Side-chain changes in a nanobody modelled against a PilZ domain protein

The starting design was a nanobody that sat against a helical stretch of its target, a PilZ domain-containing protein from a Planctomycetota bacterium, with CDR2 reaching a neighbouring loop. All structures and binding changes described here were computed from predicted interfaces, and none was measured. Residues are numbered sequentially along each chain, not by an antibody scheme.

Target: MGADKRRYRRLDTDLEARVKSLAEPGSEPMDVRITNLGPEGAFLRAEELLPVQTQIALDFRIDSYPKEINVIAKVLWLKKTENQRGMGCQFVHIPLFEKNIIIDYILRRYAEHQARMGS

Starting nanobody: EVQLVESGGGLVQPGGSLRLSCAASGRGVSRMRMGWFRQAPGKGRELVASIDKDDGGTYYPDSVEGRFTISRDNAKRMVYLQMNSLRAEDTAVYYCAAERVRKNPPSVTYWGQGTQVTVSS

Modelled complex:
């Protein structure tokens, strides 16, 4: 893949998502919010935080794609500040098509923000 | 095990149309998501269309929405890309791709060899 597609920024978002720890078979999924999304990872706002290095199933939707996006991610770091509690995650397994759909979504939303800000 | 062979590329004038075909063979290919990517010189590959295994879902980026249509015929093991209202910026090598989506282990992607589309006046 070309290097210029790797330079896009992470997008500030507010997307509903569900998380399930892969370290605890049979655990219940929990509802979280994706507040920052990139093609390689996301920040998840959540009251309940999973330990660093936990692998998770992350399921969410974006408005340009009618199917649920399913990725495997790893928790890399935690933010425990009130009003900003969450987990920074890196995608470990993301299908080719979903990764490219996320890239396209980010680029479209960035273009929309630029148009509102100054075009 | 999965093999994809594209055809239908060529030289066309702006505003013209082309239909690309992808012949797919191999075990389980009818249960895979299929799609088309393109790569212009000096650029990375970009997705231009995808279609789910059940014909229920298609996806197009804004750059081709309304101009390109993907379809599949599982009985013939074919995937098609109808390209209308072609523009110079559509010039690229077009690749057929197939992917079996998994959460663990990672999905496997198969690629064709590509077919050249050139839009030039």
């Amino acid at each position: 893949m070309g290097a210029d597609k790797r330079r896009y920024r992470r997008l500030d978002t507010d997307l509903e998502a569900r998380v399930k720890s892969l370290a605890e078979p049979g655990s219940e999924p929990m509802d979280v919010r994706i507040t920052n999304l990139g093609p390689e990872g996301a920040f998840l706002r959540a009251e309940e935080l999973l330990p660093v290095q936990t692998q998770i199933a992350l399921d969410f939707r974006i408005d340009s794609y009618p199917k649920e996006i399913n990725v495997i991610a790893k928790v890399l770091w935690l933010k425990k500040t009130e009003n900003q509690r969450g987990m920074g995650c890196q995608f470990v397994h993301i299908p080719l098509f979903e990764k490219n759909i996320i890239i396209d979504y980010i680029l479209r939303r960035y273009a929309e923000h630029q148009a509102r800000m100054g075009s | 095990e999965v093999q994809l062979v594209e055809s239908g590329g060529g030289l066309v004038q702006p505003g013209g149309s082309l239909r690309l075909s992808c012949a797919a063979s191999g075990r389980g290919v009818s249960r895979m998501r299929m799609g088309w990517f393109r790569q212009a010189p000096g650029k990375g590959r970009e997705l231009v269309a995808s279609i789910d295994k059940d014909d229920g879902g298609t996806y197009y980026p804004d750059s081709v929405e309304g101009r390109f249509t993907i379809s599949r015929d599982n009985a013939k093991r074919m995937v098609y890309l109808q390209m209308n209202s072609l523009r110079a910026e559509d010039t690229a090598v077009y690749y057929c791709a197939a992917e079996r989506v998994r959460k663990n282990p990672p999905s496997v992607t198969y690629w064709g060899q590509g077919t050249q589309v050139t839009v030039s006046s």

Nanobody residues R33, F37, L47, S50 and E99 surrounded target F97, while F37, E99, T109 and W111 met the adjacent L96. Salt bridges joined nanobody R33 to target E98, and nanobody D52 and D54 to target K67. Each mutant was made from the best design so far, the current lead, and compared with it. All mutations are in the nanobody.

The first mutant, E99W, replaced a CDR3 glutamate that lay against target P95, L96 and F97 and hydrogen bonded to the backbone of the latter two, though close to the like charge of target E98. It was predicted to bind far worse. No reliable pose emerged, perhaps because the indole was too large for this enclosed position.

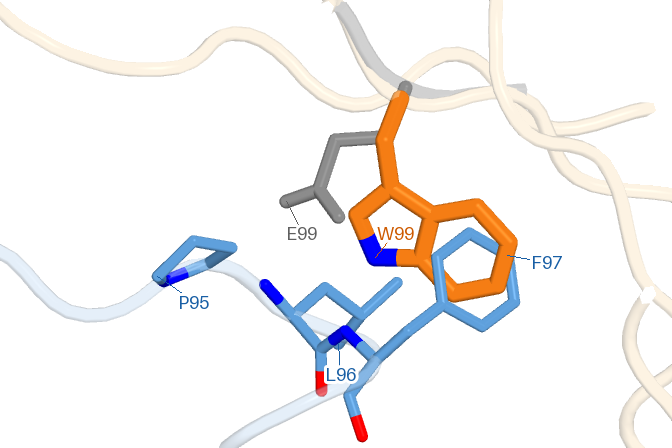
E99W overlaid on the earlier pose near target P95, L96 and F97, with the old side chain gray, the new one orange and target residues blue. The close-ups each come from a single predicted structure, whose polar contacts are dashed; the description keeps to bonds found in a majority of the models.

Y59E changed a CDR2 tyrosine that rested on target S64, Y65 and I101 and hydrogen bonded to target D104. The modelled interaction got much weaker, and the complex could not be placed with confidence. Glutamate probably gave up the ring's packing while bringing a negative charge toward D104.

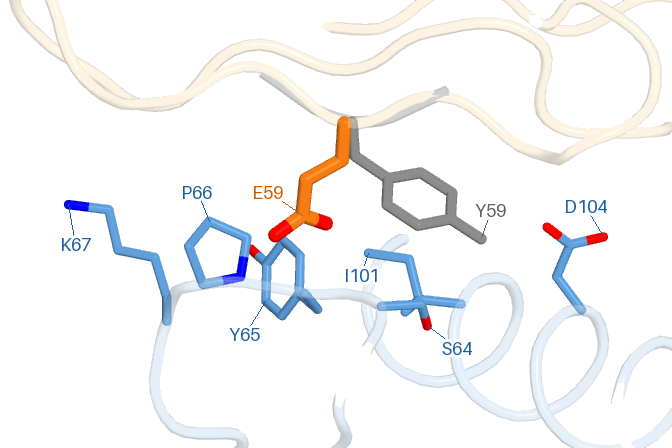
Y59E overlaid on the earlier pose, with target S64, Y65, I101 and D104.

Y59T exchanged the same tyrosine for a small, neutral residue. This mutant also underperformed badly in silico and had no dependable pose. Charge alone therefore seemed an insufficient explanation, and the ring itself probably mattered.

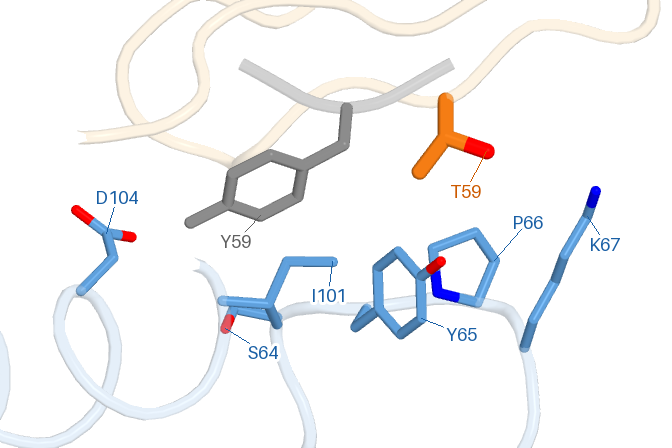
Y59T beside target S64, Y65, I101 and D104.

Y59K/P106E/S107T combined a lysine there with two CDR3 mutations, where P106 had touched target H93 and S107 had grazed target P95. Predicted binding was far worse, with no trustworthy pose. Losing the ring may have been enough, but the three effects could not be separated.

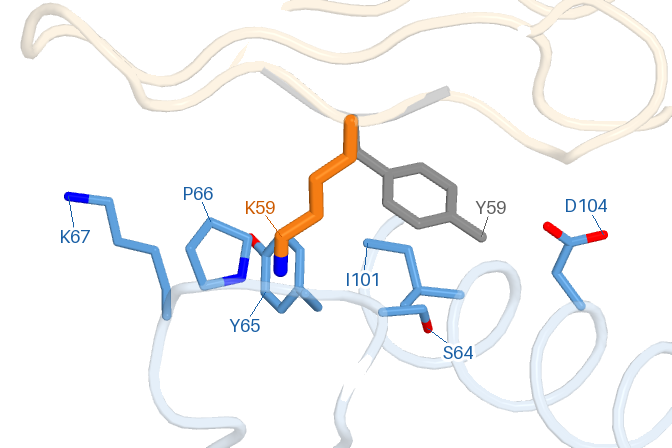
Y59K overlaid on the earlier pose among target Y65, K67, I101 and D104.

D52W/D54S/A97S removed both aspartates paired with target K67 and altered a CDR3 alanine at the edge of target F97. The combination was predicted to be very harmful, and the binding mode became uncertain. Lost charge pairing and added bulk were both plausible causes.

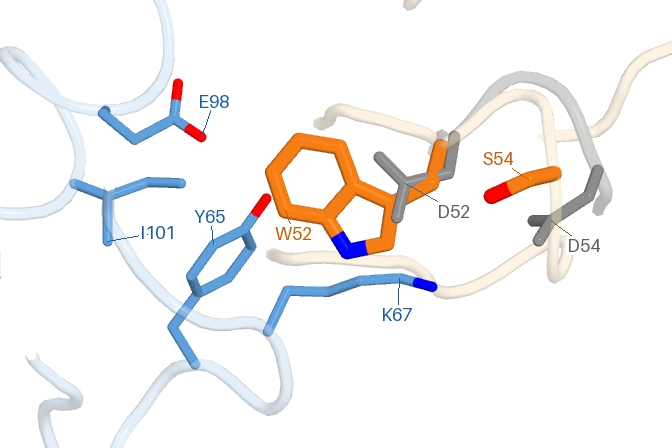
D52W and D54S overlaid on the earlier pose, with target Y65, K67, E98 and I101.

S50V/D52A/S107N changed a serine against target F97, one partner of target K67 and the serine skirting target P95. It was predicted to be harmless, with no clear gain. V50 still met F97, whereas A52 and N107 only brushed K67 and P95. The D52 salt bridge thus appeared dispensable here, possibly because D54 remained.

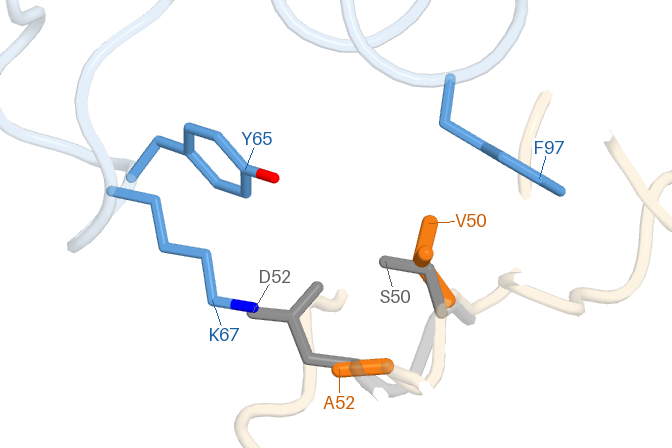
S50V and D52A near target Y65, K67 and F97.

G35H added a side chain to a CDR1 glycine in marginal contact with target F97. The mutant was predicted to bind far worse and found no convincing pose. The glycine may have been leaving room for the target's phenyl ring.

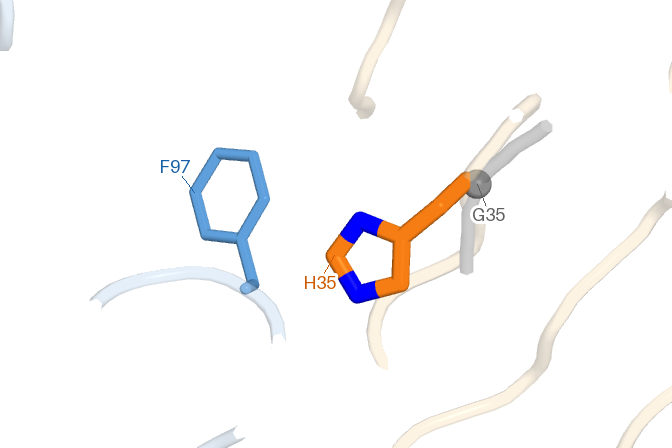
G35H next to target F97.

P106L replaced the proline against target H93, this time alone. The modelled interaction weakened sharply, leaving the pose unresolved. Since leucine is also nonpolar, proline's restraint on the CDR3 backbone may have been what was lost.

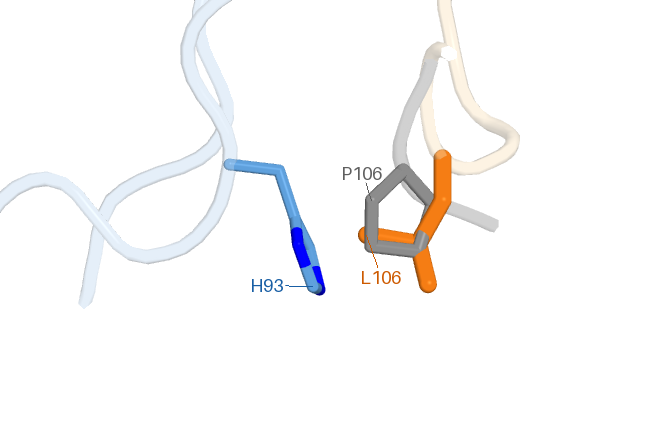
P106L next to target H93.

Y59W put a larger ring in place of the tyrosine touching target S64, Y65, I101 and D104. It outperformed the starting design in silico and became the current lead. W59 lay against Y65, I101 and D104 and hydrogen bonded to the S64 backbone. Nanobody L47, Y60 and D62 gained backbone hydrogen bonds with target N100, R108 and D104, respectively, although nanobody E99 lost its packing against target L96. The broad indole probably filled a surface that glutamate and threonine could not.

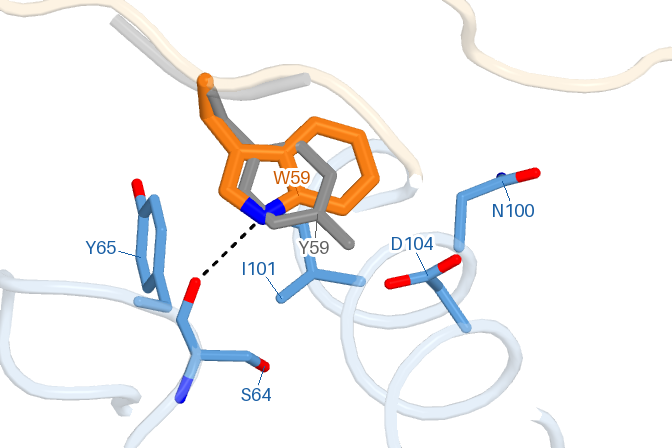
Y59W among target S64, Y65, N100, I101 and D104.

R33W altered a CDR1 arginine that, in this lead, contacted target F97, paired with E98 and hydrogen bonded to Y65. Binding was predicted to be far worse, and no credible pose remained. A rigid indole presumably could not reproduce the arginine's polar reach.

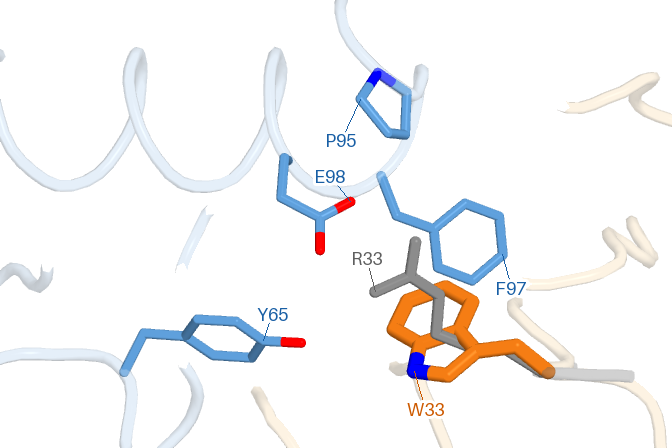
R33W overlaid on the earlier pose near target Y65, F97 and E98.

D55Y replaced a CDR2 aspartate on the fringe of target K67. The mutant underperformed in silico. Y55 made no consistent contact with the target, so a favourable charge near the lysine may have been surrendered for nothing.

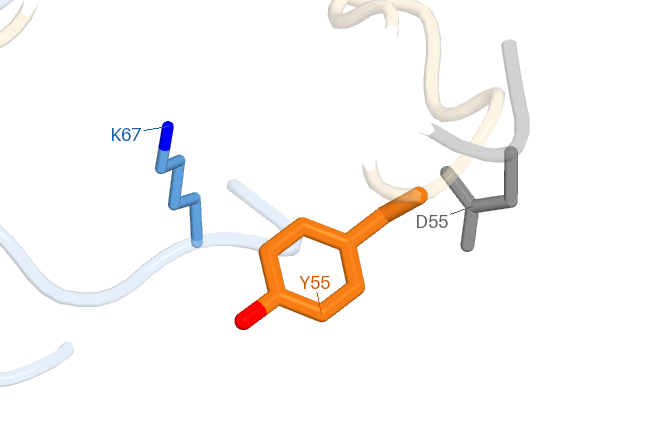
D55Y near target K67, with the old nanobody overlaid on the new pose.

R33Y returned to the arginine spanning target Y65, F97 and E98. It was predicted to be very harmful. Y33 touched K67 and F97 but lost the bonds to Y65 and E98, and the backbone hydrogen bonds gained with Y59W disappeared. Nanobody E99 recovered contacts with target L96 and F97, but extra packing apparently did not compensate for the polar losses.

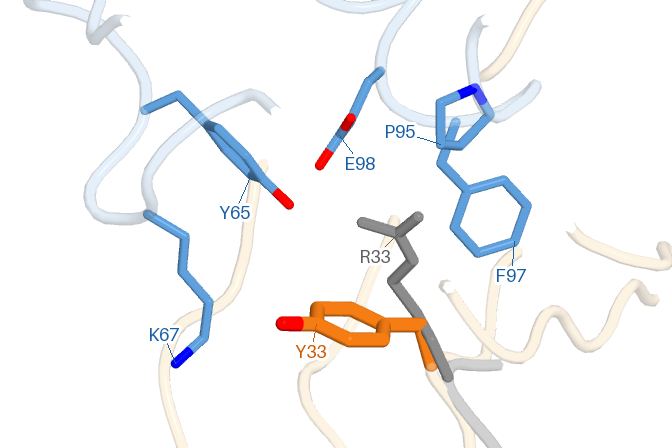
R33Y with target Y65, K67, F97 and E98.

K103T shortened a CDR3 lysine that grazed target I72. The modelled interaction was essentially unchanged, and the lead was retained. T103 had no lasting target contact, while nanobody R102 came against target N70, suggesting an adaptable edge of the interface.

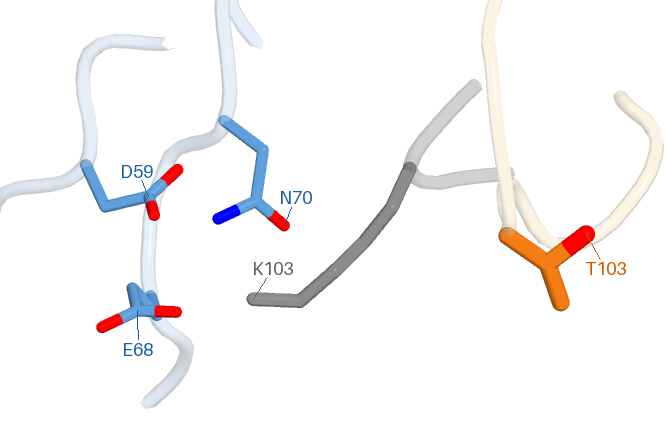
K103T near target D59, E68 and N70.

G35V placed a branched residue at the glycine bordering target F97. It underperformed severely in silico, without a well-defined pose. That a modest nonpolar group fared like histidine strengthened the inference that space was limiting.

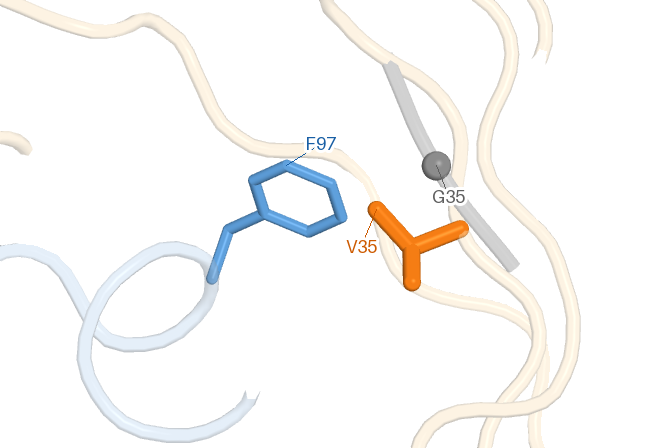
G35V next to target F97.

R33N/P106S/S107N changed the arginine paired with target E98, the proline now just reaching target H93, and a serine that in this lead hydrogen bonded to H93 and lay against P95. The mutant was predicted to bind far worse and could not be placed reliably. Shorter reach, a looser loop or disturbed hydrogen bonds could each have contributed.

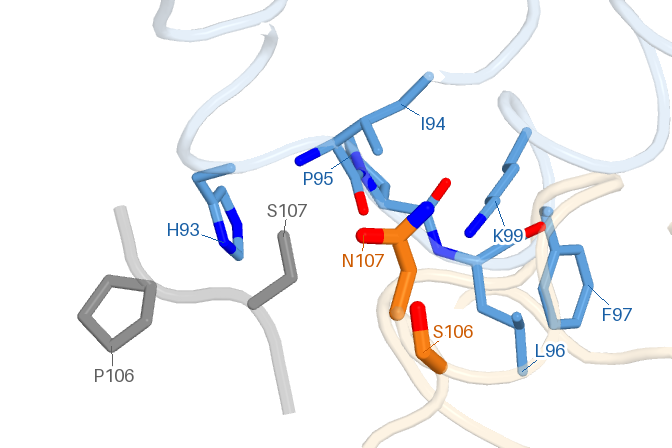
P106S and S107N overlaid on the earlier pose near target H93, P95 and L96.

P105Y replaced a CDR3 proline resting on target I72 and H93. It was predicted to be helpful and was carried forward with Y59W. Y105 itself touched those residues only lightly. Nanobody E99 regained packing with target L96 and a hydrogen bond to the F97 backbone, and nanobody K103 met target N70, while links from nanobody D62 and E65 to target D104 and R108 were lost. The loop may have resettled, but the contacts did not clearly explain the gain.

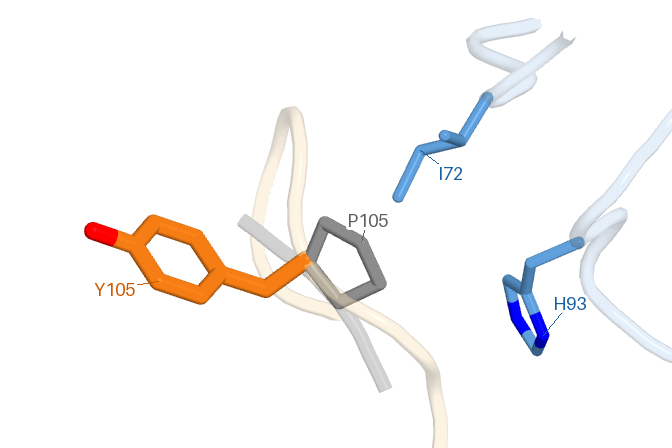
P105Y beside target I72 and H93.

R33Q/G57V/E99V changed the arginine at target Y65, F97 and E98, a CDR2 glycine with no regular contact, and the glutamate against target P95, L96 and F97. The modelled interaction got stronger, making this the current lead. Q33 kept contact with F97 and hydrogen bonded to E98, V57 reached target P66 and K67, and V99 rested on L96 and F97. Nanobody D55 also formed a salt bridge with K67, although nanobody V101 and K103 lost contacts. Added nonpolar packing and removal of a negative charge near E98 may both have helped, but no mutation was tested alone.

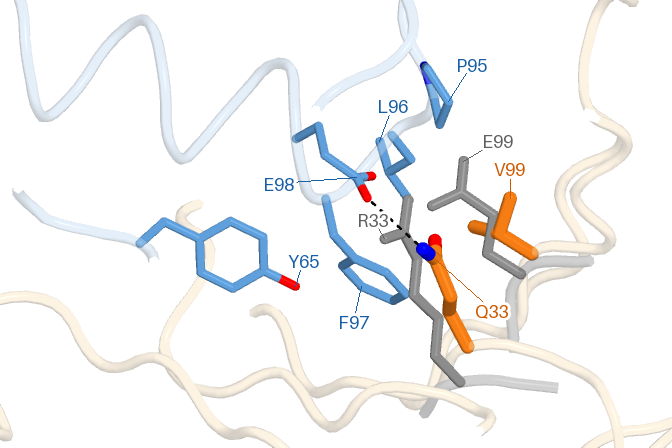
R33Q and E99V with target Y65, P95, L96, F97 and E98.

Q33T shortened the glutamine that touched target F97 and hydrogen bonded to E98. The mutation was predicted to be very harmful, and confidence in the pose was lost. Threonine was probably too short to reach E98, consistent with a need for a long, flexible polar residue.

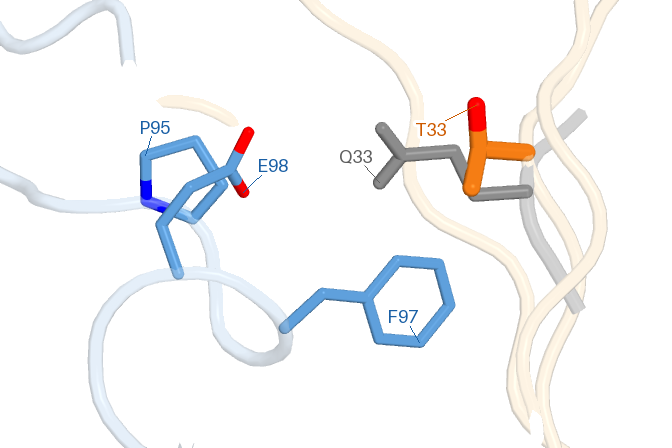
Q33T near target P95, F97 and E98.

S50N/S107A/T109H altered the serine against target F97, the serine hydrogen bonded to target H93, and a threonine at the margin of target L96. It was predicted to bind far worse. N50 kept F97 and added a hydrogen bond to target Y65, and H109 lay against L96 and bonded to its backbone. However, A107 retained only P95, and nanobody N104 lost its hold on target A57 and N70. Detachment of this part of CDR3 may have outweighed the new bonds, though no single mutation could be blamed.

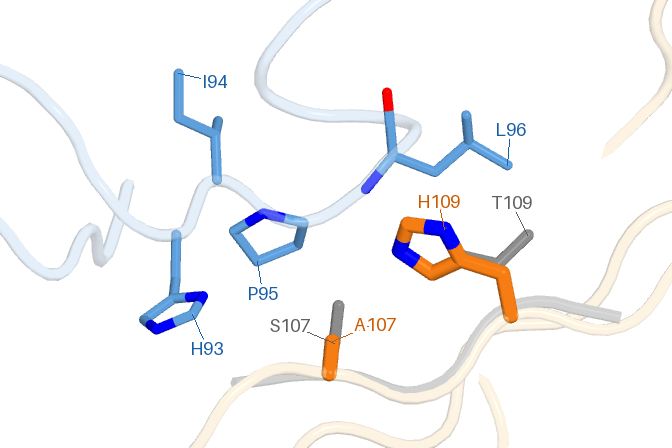
S107A and T109H beside target H93, P95 and L96.

The best design overall carried R33Q/G57V/Y59W/E99V/P105Y. It had a confidently modelled interface and was predicted to bind far better than the starting nanobody.

Final nanobody: EVQLVESGGGLVQPGGSLRLSCAASGRGVSRMQMGWFRQAPGKGRELVASIDKDDGVTWYPDSVEGRFTISRDNAKRMVYLQMNSLRAEDTAVYYCAAVRVRKNYPSVTYWGQGTQVTVSS

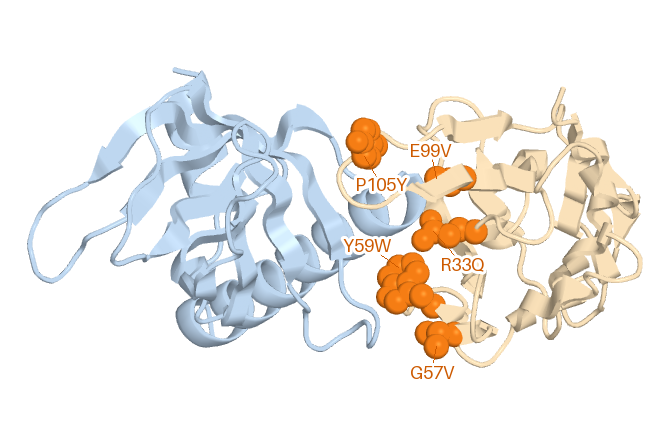
The final complex, with the target pale blue, the nanobody pale orange and side chains that differ from the start as orange spheres.

For this target, the predictions favor enclosing L96 and F97 with largely nonpolar side chains, here nanobody F37, L47, A97, V99 and W111, while leaving glycine at nanobody position 35. They favor a large aromatic residue at position 59, with tryptophan the best of those tried, against target Y65, I101 and D104, and a long polar residue at position 33 that can reach target E98. Around target K67, they favor nearby aspartates such as nanobody D55, with V57 a plausible source of further packing. In CDR3, they favor tyrosine at 105, proline at 106, and keeping the hydrogen bonds from N104 and S107 to target N70 and H93. They disfavor histidine or valine at nanobody position 35, aromatic or short residues at 33, nonaromatic residues at 59, tyrosine at 55 and tryptophan at 99.